Nanobody variants against a thioesterase superfamily protein

The starting design is a 115-residue nanobody that sets all three CDRs against a largely hydrophobic patch of strands and adjoining loops on its target, a thioesterase superfamily protein or possibly one domain of it. Nothing here was measured at the bench: the structures and the effects on binding all come from a model.

Target sequence: MARPQLQPREDREVFVVPLDVRPEHIDENNHVNNVVYVGWLQDVGTAHWNARFDDETRARWSWIALRHEIDYLRAIEPGATGVVARTWVGDPQGPRFNRYVRIEDAEGRLCAQGLSEWCLVDAQTLRPARIPAEMLGPFTA

Starting nanobody: QLQLVESGGGLVQAGGSMRLSCAASRNVDLFQMGWHRQAPGKQRELVAKILQGLKYYADSVKGRFTISRDNTKNTVYLQMNSLKVEDTAVYYCAAKDLTDEESYWGQGTQVTVSS

Backbone model:
């Protein structure tokens, strides 16, 4: 079942990450392999987290992926350039935090979109932890 | 509906080593897995736990015990070195579902350390 196209929220920072399409990403159908998109969803989330939080915060907290949902809407060709990911977060729900990603070609056309459900874990106790209210600030617009 | 089966317990001399295994009935990558122990007359206590690459050890076992896992076998291990008489206990494997906090326990395996 097709989902509506994801649109950034006005109250969330949209973080943009250039994606490098490499030959090893290309499958036997001569397009970017679907598994590569999962890696991109994780990479862009990590990039956003690392860009907005300091070393102390990143050492204290760990994120565990619980679920990825991906819609593959337009194949990405070998040698494509200008491919970008645009990512933003939803609302925290206890220890859970949804992340949304749009993957667009150089013309801004939507190639894939994803929703990832992440769980915040305290790295010392190894227990899920309620997302601190102050953690949302760096992800807001 | 997660089943845990411990093995590897028995009698060992002080200073010796022993490895416990906990076989899970399905994939446990999203579970906090752990070992607890209960000595006679004492309350059950946490020994070690693991969540993906993150590990924790009780102070009483740090440097002597190592928790690890093999996801291809759905199995968690506790390597116990430099065993002491006070390590004598029933050892329980435990799993806690990261998503709904449901806890699962094995039946336990006896470890007896003789002097």
């Amino acid at each position: 079942m097709a989902r509506p196209q994801l649109q950034p929220r006005e109250d969330r920072e949209v973080f943009v990450v250039p994606l490098d399409v490499r030959p090893e990403h290309i499958d036997e159908n001569n397009h970017v392999n679907n598994v590569v998109y999962v890696g991109w969803l994780q990479d862009v989330g990590t990039a956003h987290w690392n860009a907005r939080f300091d070393d102390e915060t990143r050492a204290r907290w760990s994120w565990i992926a619980l679920r990825h949902e991906i819609d593959y809407l337009r194949a990405i060709e070998p040698g494509a350039t200008g491919v970008v990911a645009r990512t933003w977060v939803g609302d925290p729900q206890g220890p859970r935090f949804n992340r949304y990603v749009r993957i667009e070609d150089a013309e801004g056309r939507l190639c894939a979109q994803g929703l990832s459900e992440w769980c915040l874990v305290d790295a010392q106790t190894l227990r899920p932890a309620r997302i601190p209210a102050e953690m949302l600030g760096p992800f807001t617009a | 509906q997660l089943q845990l089966v411990e093995s590897g317990g028995g009698l060992v001399q002080a200073g010796g080593s022993m490895r416990l295994s906990c076989a899970a009935s399905r994939n446990v990558d999203l579970f906090q897995m752990g070992w607890h122990r209960q000595a006679p007359g004492k309350q059950r206590e946490l020994v070690a736990k693991i969540l993906q690459g993150l590990k924790y050890y009780a102070d009483s076992v740090k440097g002597r015990f190592t928790i690890s896992r093999d996801n291809t076998k759905n199995t968690v291990y506790l390597q116990m070195n430099s065993l002491k008489v006070e390590d004598t206990a029933v050892y329980y494997c435990a799993a806690k579902d990261l998503t709904d906090e449901e806890s699962y326990w094995g039946q336990g395996t006896q470890v007896t350390v003789s002097s």

Residues are numbered sequentially along each chain, with no antibody scheme. In CDR1, Leu30 rests on target Leu66, and Gln32 hydrogen-bonds to the backbone of target Leu126. In CDR2, Lys49 hydrogen-bonds to the backbone of target Thr125 and lies along Leu126. Leu51 covers target Val121 and Leu126, Gln52 meets target Ile64, and Leu54 sits against target Ala123 and Leu126. In CDR3, Leu98 contacts target Ile64 and Pro128, while Thr99 touches target Leu66 and makes a backbone hydrogen bond to target Arg96. Each round modifies the best design so far, which we can call the template.

Round 1 makes the substitution I50L in CDR2, where the isoleucine only grazes target Leu126. Computed binding goes down sharply, and the model can no longer place the nanobody with confidence. So marginal a contact does not explain such a large response to moving a methyl branch, and the effect may be indirect. The template keeps Ile50.

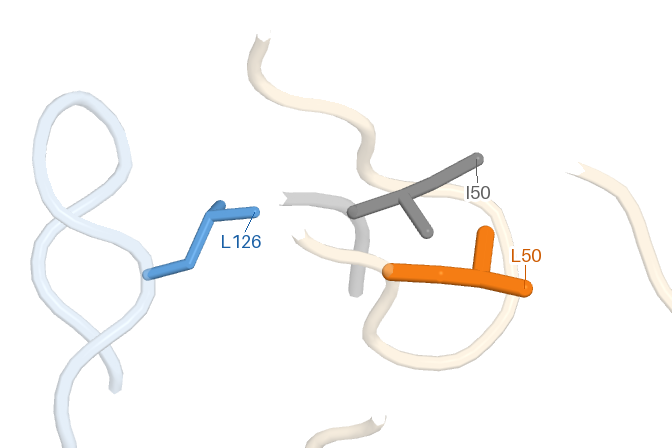
The I50L substitution beside target Leu126, with the old side chain gray, the new one orange and the target blue, as in all the close-ups. The close-ups each come from a single predicted structure, whose polar contacts are dashed; the discussion ignores those that don't recur across predictions.

Round 2 tries Q52L, replacing the glutamine that lies against target Ile64. The variant ranks worse and is set aside. It has no reliable pose from which to read new contacts. Leucine looks like a natural partner for an isoleucine, so the result suggests that the glutamine supplies more than a nonpolar surface.

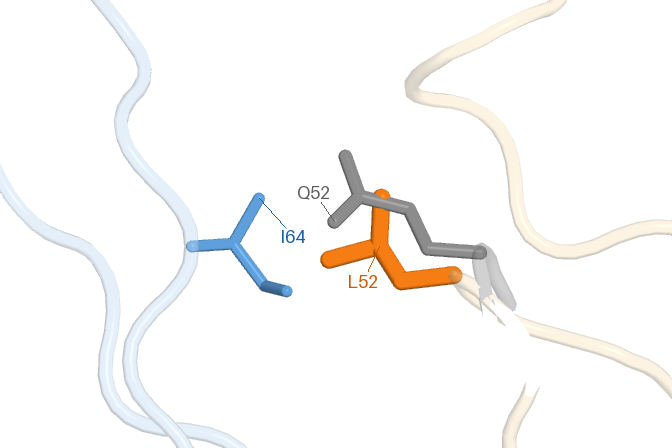
Q52L near target Ile64, with the variant superimposed on the template's pose.

Round 3 puts valine in place of the same glutamine over target Ile64, Q52V. The predicted loss is large, and the binding mode is again uncertain. Valine lacks the amide, is shorter and branches next to the backbone, so it may both fall short of the target and disturb the loop.

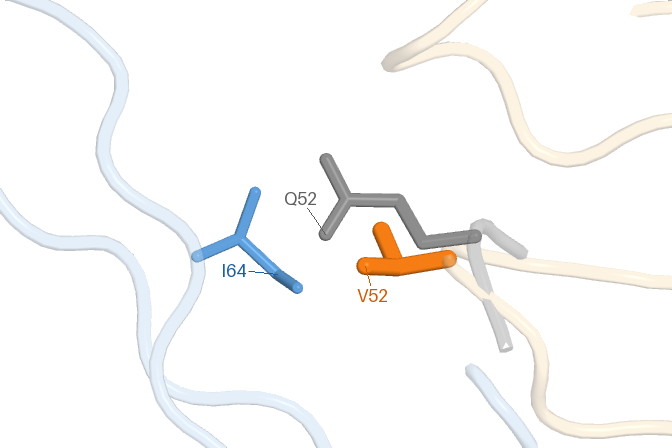
Q52V laid onto the template's pose, next to target Ile64.

Round 4 moves to CDR1 with Q32Y, changing the residue that hydrogen-bonds to the backbone of target Leu126. The modelled interaction gets weaker, and no convincing arrangement of the complex emerges. A rigid aromatic ring may be too bulky this close to the target's main chain.

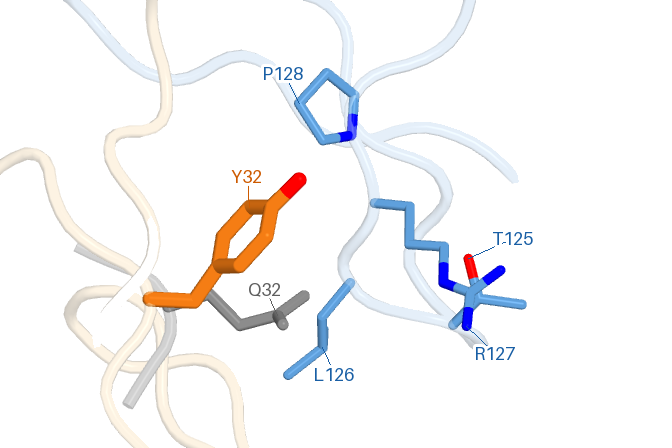
Q32Y alongside target Thr125, Leu126, Arg127 and Pro128.

In round 5, L51F replaces the CDR2 leucine that covers target Val121 and Leu126. This ranks far worse, and the nanobody's position becomes ambiguous. Since both side chains are hydrophobic, the likely difficulty is shape: a broad, flat ring may not fit among these branched aliphatic residues.

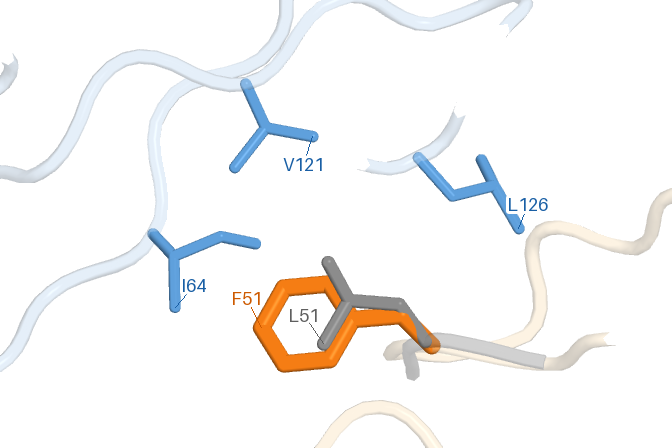
L51F overlaid on the template's pose, with target Ile64, Val121 and Leu126.

Round 6 combines L30V and Y56R. Leu30 rests on target Leu66, while Tyr56 in CDR2 just brushes target Gln124 and Leu126. Together the substitutions are expected to reduce affinity, and they yield no dependable pose. Valine could lose reach, or arginine could be unwelcome near a segment that carries target Arg127, but the two effects cannot be separated. The starting design is still the template.

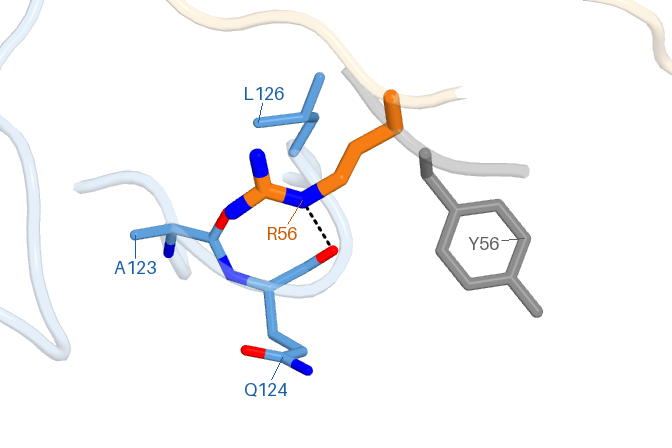
The Y56R substitution with target Ala123, Gln124 and Leu126.

Round 7 returns to Gln32 and its hydrogen bond to the backbone of target Leu126, this time with Q32I. Computed binding goes up, and the variant becomes the template. Isoleucine gives up the hydrogen bond and makes only light contact with target Leu126 and Pro128, while binder Leu51 now also reaches target Ile64. A compact nonpolar residue perhaps lets the surrounding interface settle in a way the larger tyrosine does not.

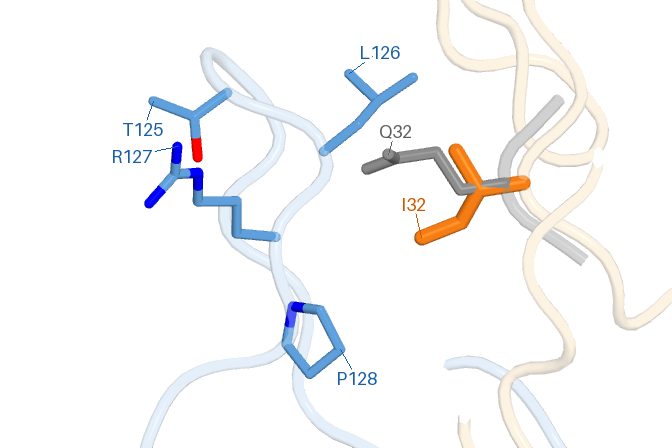
Q32I facing the target segment from Thr125 to Pro128.

Round 8 repeats Q52V with Ile32 in place, the glutamine still lying on target Ile64. Once more the variant ranks far worse and cannot be placed reliably. The same result in both backgrounds points to a problem local to position 52.

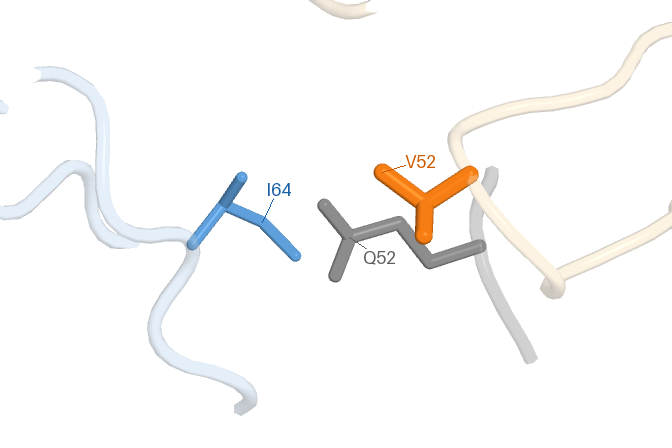
Q52V and target Ile64 in the Ile32 background.

Round 9 offers target Ile64 a methionine in place of that glutamine, Q52M. The modelled interaction gets much weaker, with no well-defined pose. Methionine has similar length and flexibility, so reach and branching cannot be the whole story. What leucine, valine and methionine all lack is the polar amide, which may support the loop or favor a partly solvated position, although the contact with Ile64 does not reveal its role. Gln52 stays.

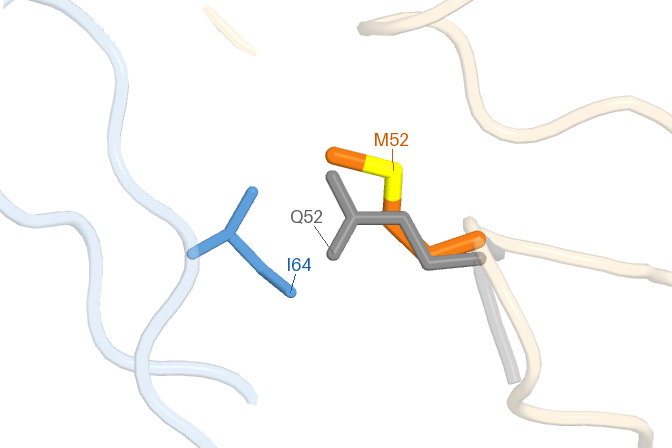
Q52M beside target Ile64.

Round 10 tests K49Y. The lysine hydrogen-bonds to the backbone of target Thr125 and runs along Leu126, with its positive charge close to that of target Arg127. The result is a large predicted loss, and the model finds no settled orientation for the nanobody. Any relief of charge repulsion is apparently outweighed, perhaps because a stiff ring cannot reproduce the lysine's slender stem and hydrogen-bonding tip.

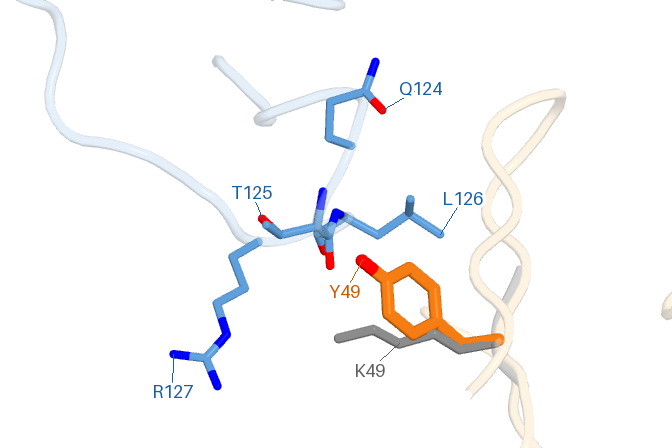
K49Y superimposed on the template's pose, with target Gln124, Thr125, Leu126 and Arg127.

Round 11 turns to CDR3 with T99I, at a threonine that makes a backbone hydrogen bond to target Arg96. This is expected to enhance affinity, and it is carried forward. Ile99 keeps the hydrogen bond, and neighboring Leu98 gains its own backbone bond to Arg96 while losing contact with target Pro128. Isoleucine preserves threonine's beta branching, and the benefit seems to come through a small repositioning of the loop, since the side chain itself gains no contact.

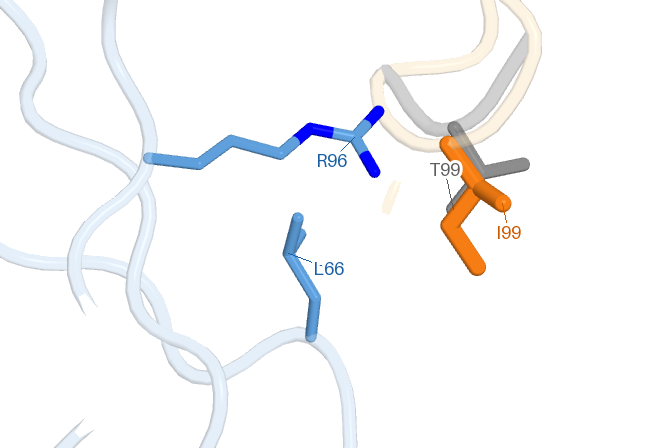
T99I with target Leu66 and Arg96.

Round 12 makes K96Y, changing a CDR3 lysine of the binder that has no consistent contact with the target. The variant ranks better and takes over as the template. Tyr96 lightly touches target Pro128. Elsewhere, binder Glu101 forms a salt bridge with target Arg96, and Lys49 gains a hydrogen bond to the backbone of target Leu126, though Leu51 loses its contact with that leucine. The ring suits a proline surface, and removing a positive charge may also free Glu101 to pair across the interface.

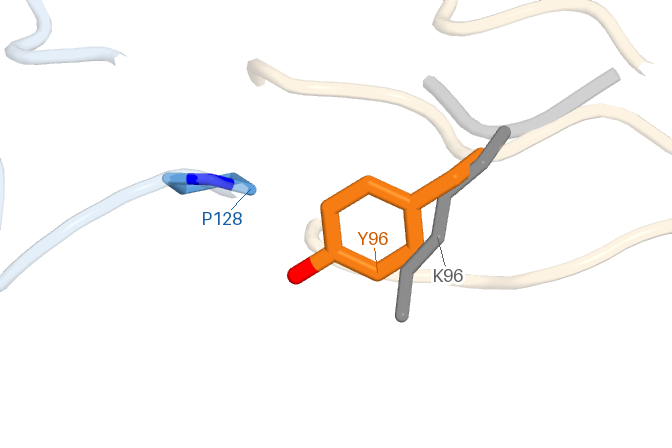
The binder's K96Y substitution next to target Pro128.

Round 13 pairs I50Y with Y56L in CDR2. Ile50 still only skims target Leu126, whereas Tyr56 by now lies against target Thr125 and Leu126. The modelled interaction gets stronger, and both substitutions enter the template. Tyr50 remains at the fringe of Leu126 and Leu56 has the same partners as the tyrosine it replaces, so the contacts do not explain the gain, and this round alone cannot assign it to either change.

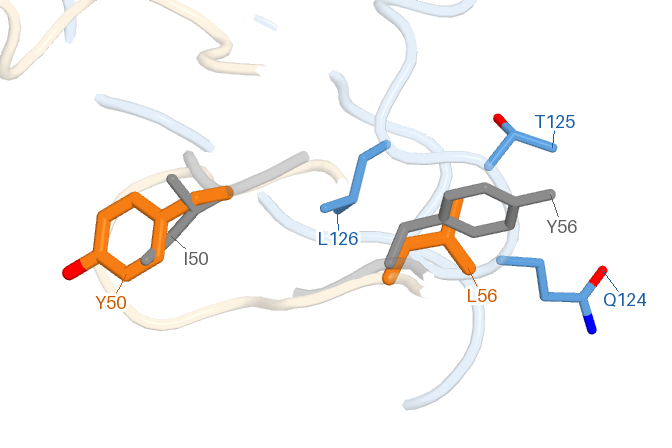
I50Y and Y56L with target Gln124, Thr125 and Leu126.

Round 14 tries L51Y, where the leucine now sits on target Ile64 and Val121. Computed binding goes down steeply, leaving no trustworthy pose, and Leu51 is retained. Taken with the phenylalanine result, this suggests a space that accommodates leucine but not an aromatic ring, with or without a hydroxyl.

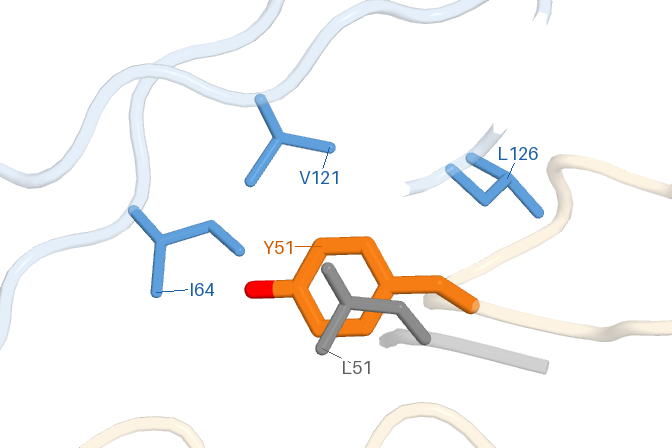
L51Y among target Ile64, Val121 and Leu126.

Round 15 makes L56Y, restoring tyrosine where the leucine contacts target Thr125 and Leu126. Predicted binding is essentially unchanged, and the template keeps Leu56. The tyrosine rests on Leu126 without the Thr125 contact, and binder Ile99 picks up target Leu66. Because this variant is the round 12 template plus I50Y alone, the gain in round 13 probably belongs to Tyr50. Why tyrosine should help there when leucine fared so badly in the starting design remains unclear.

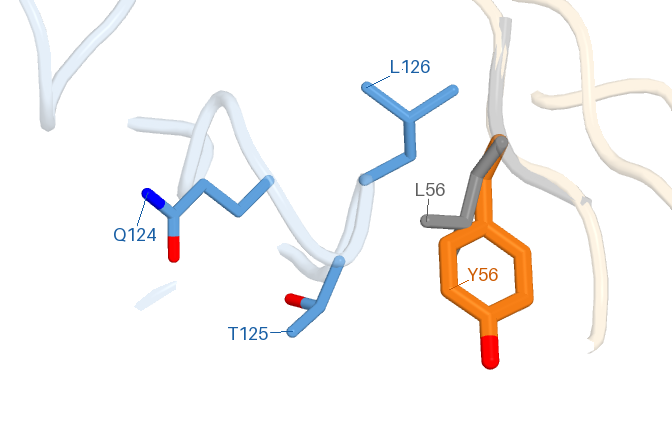
L56Y with target Gln124, Thr125 and Leu126.

The best design is therefore the template from round 13, carrying Q32I, I50Y, Y56L, K96Y and T99I. It ranks far better than the start, and its interface is predicted with confidence.

Its sequence: QLQLVESGGGLVQAGGSMRLSCAASRNVDLFIMGWHRQAPGKQRELVAKYLQGLKLYADSVKGRFTISRDNTKNTVYLQMNSLKVEDTAVYYCAAYDLIDEESYWGQGTQVTVSS

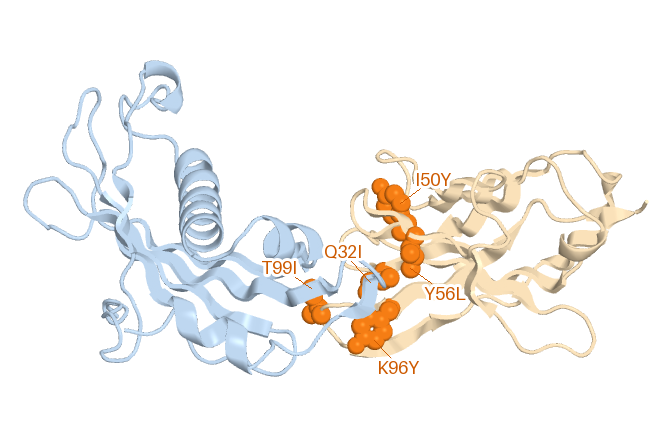
The whole final complex, with the target pale blue, the nanobody pale orange and the side chains that differ from the start as orange spheres.

What the predictions favor against this target is mostly aliphatic cover for its hydrophobic patch. Binder Leu30 and Leu98 share target Leu66, Leu98 also meets target Ile64, Leu51 spans target Ile64 and Val121, and Leu54 and Leu56 gather around target Leu126. Target Pro128 is covered in the best design by a compact nonpolar residue at binder position 32 and a tyrosine at 96. Polar contacts complete the fit: Lys49 reaches the backbone of target Thr125, while target Arg96 takes backbone hydrogen bonds from Leu98 and Ile99 and a salt bridge from Glu101.

The predictions also favor glutamine at binder position 52, despite its hydrophobic partner, and probably tyrosine at 50, while 56 accepts either leucine or tyrosine. They argue against aromatic rings at 32, 49 and 51, nonpolar replacements at 52, and leucine at 50. Although the patch is hydrophobic, added bulk or hydrophobicity improves computed binding only at particular positions, and the CDR2 stretch from 49 to 52 is where a substitution risks the most.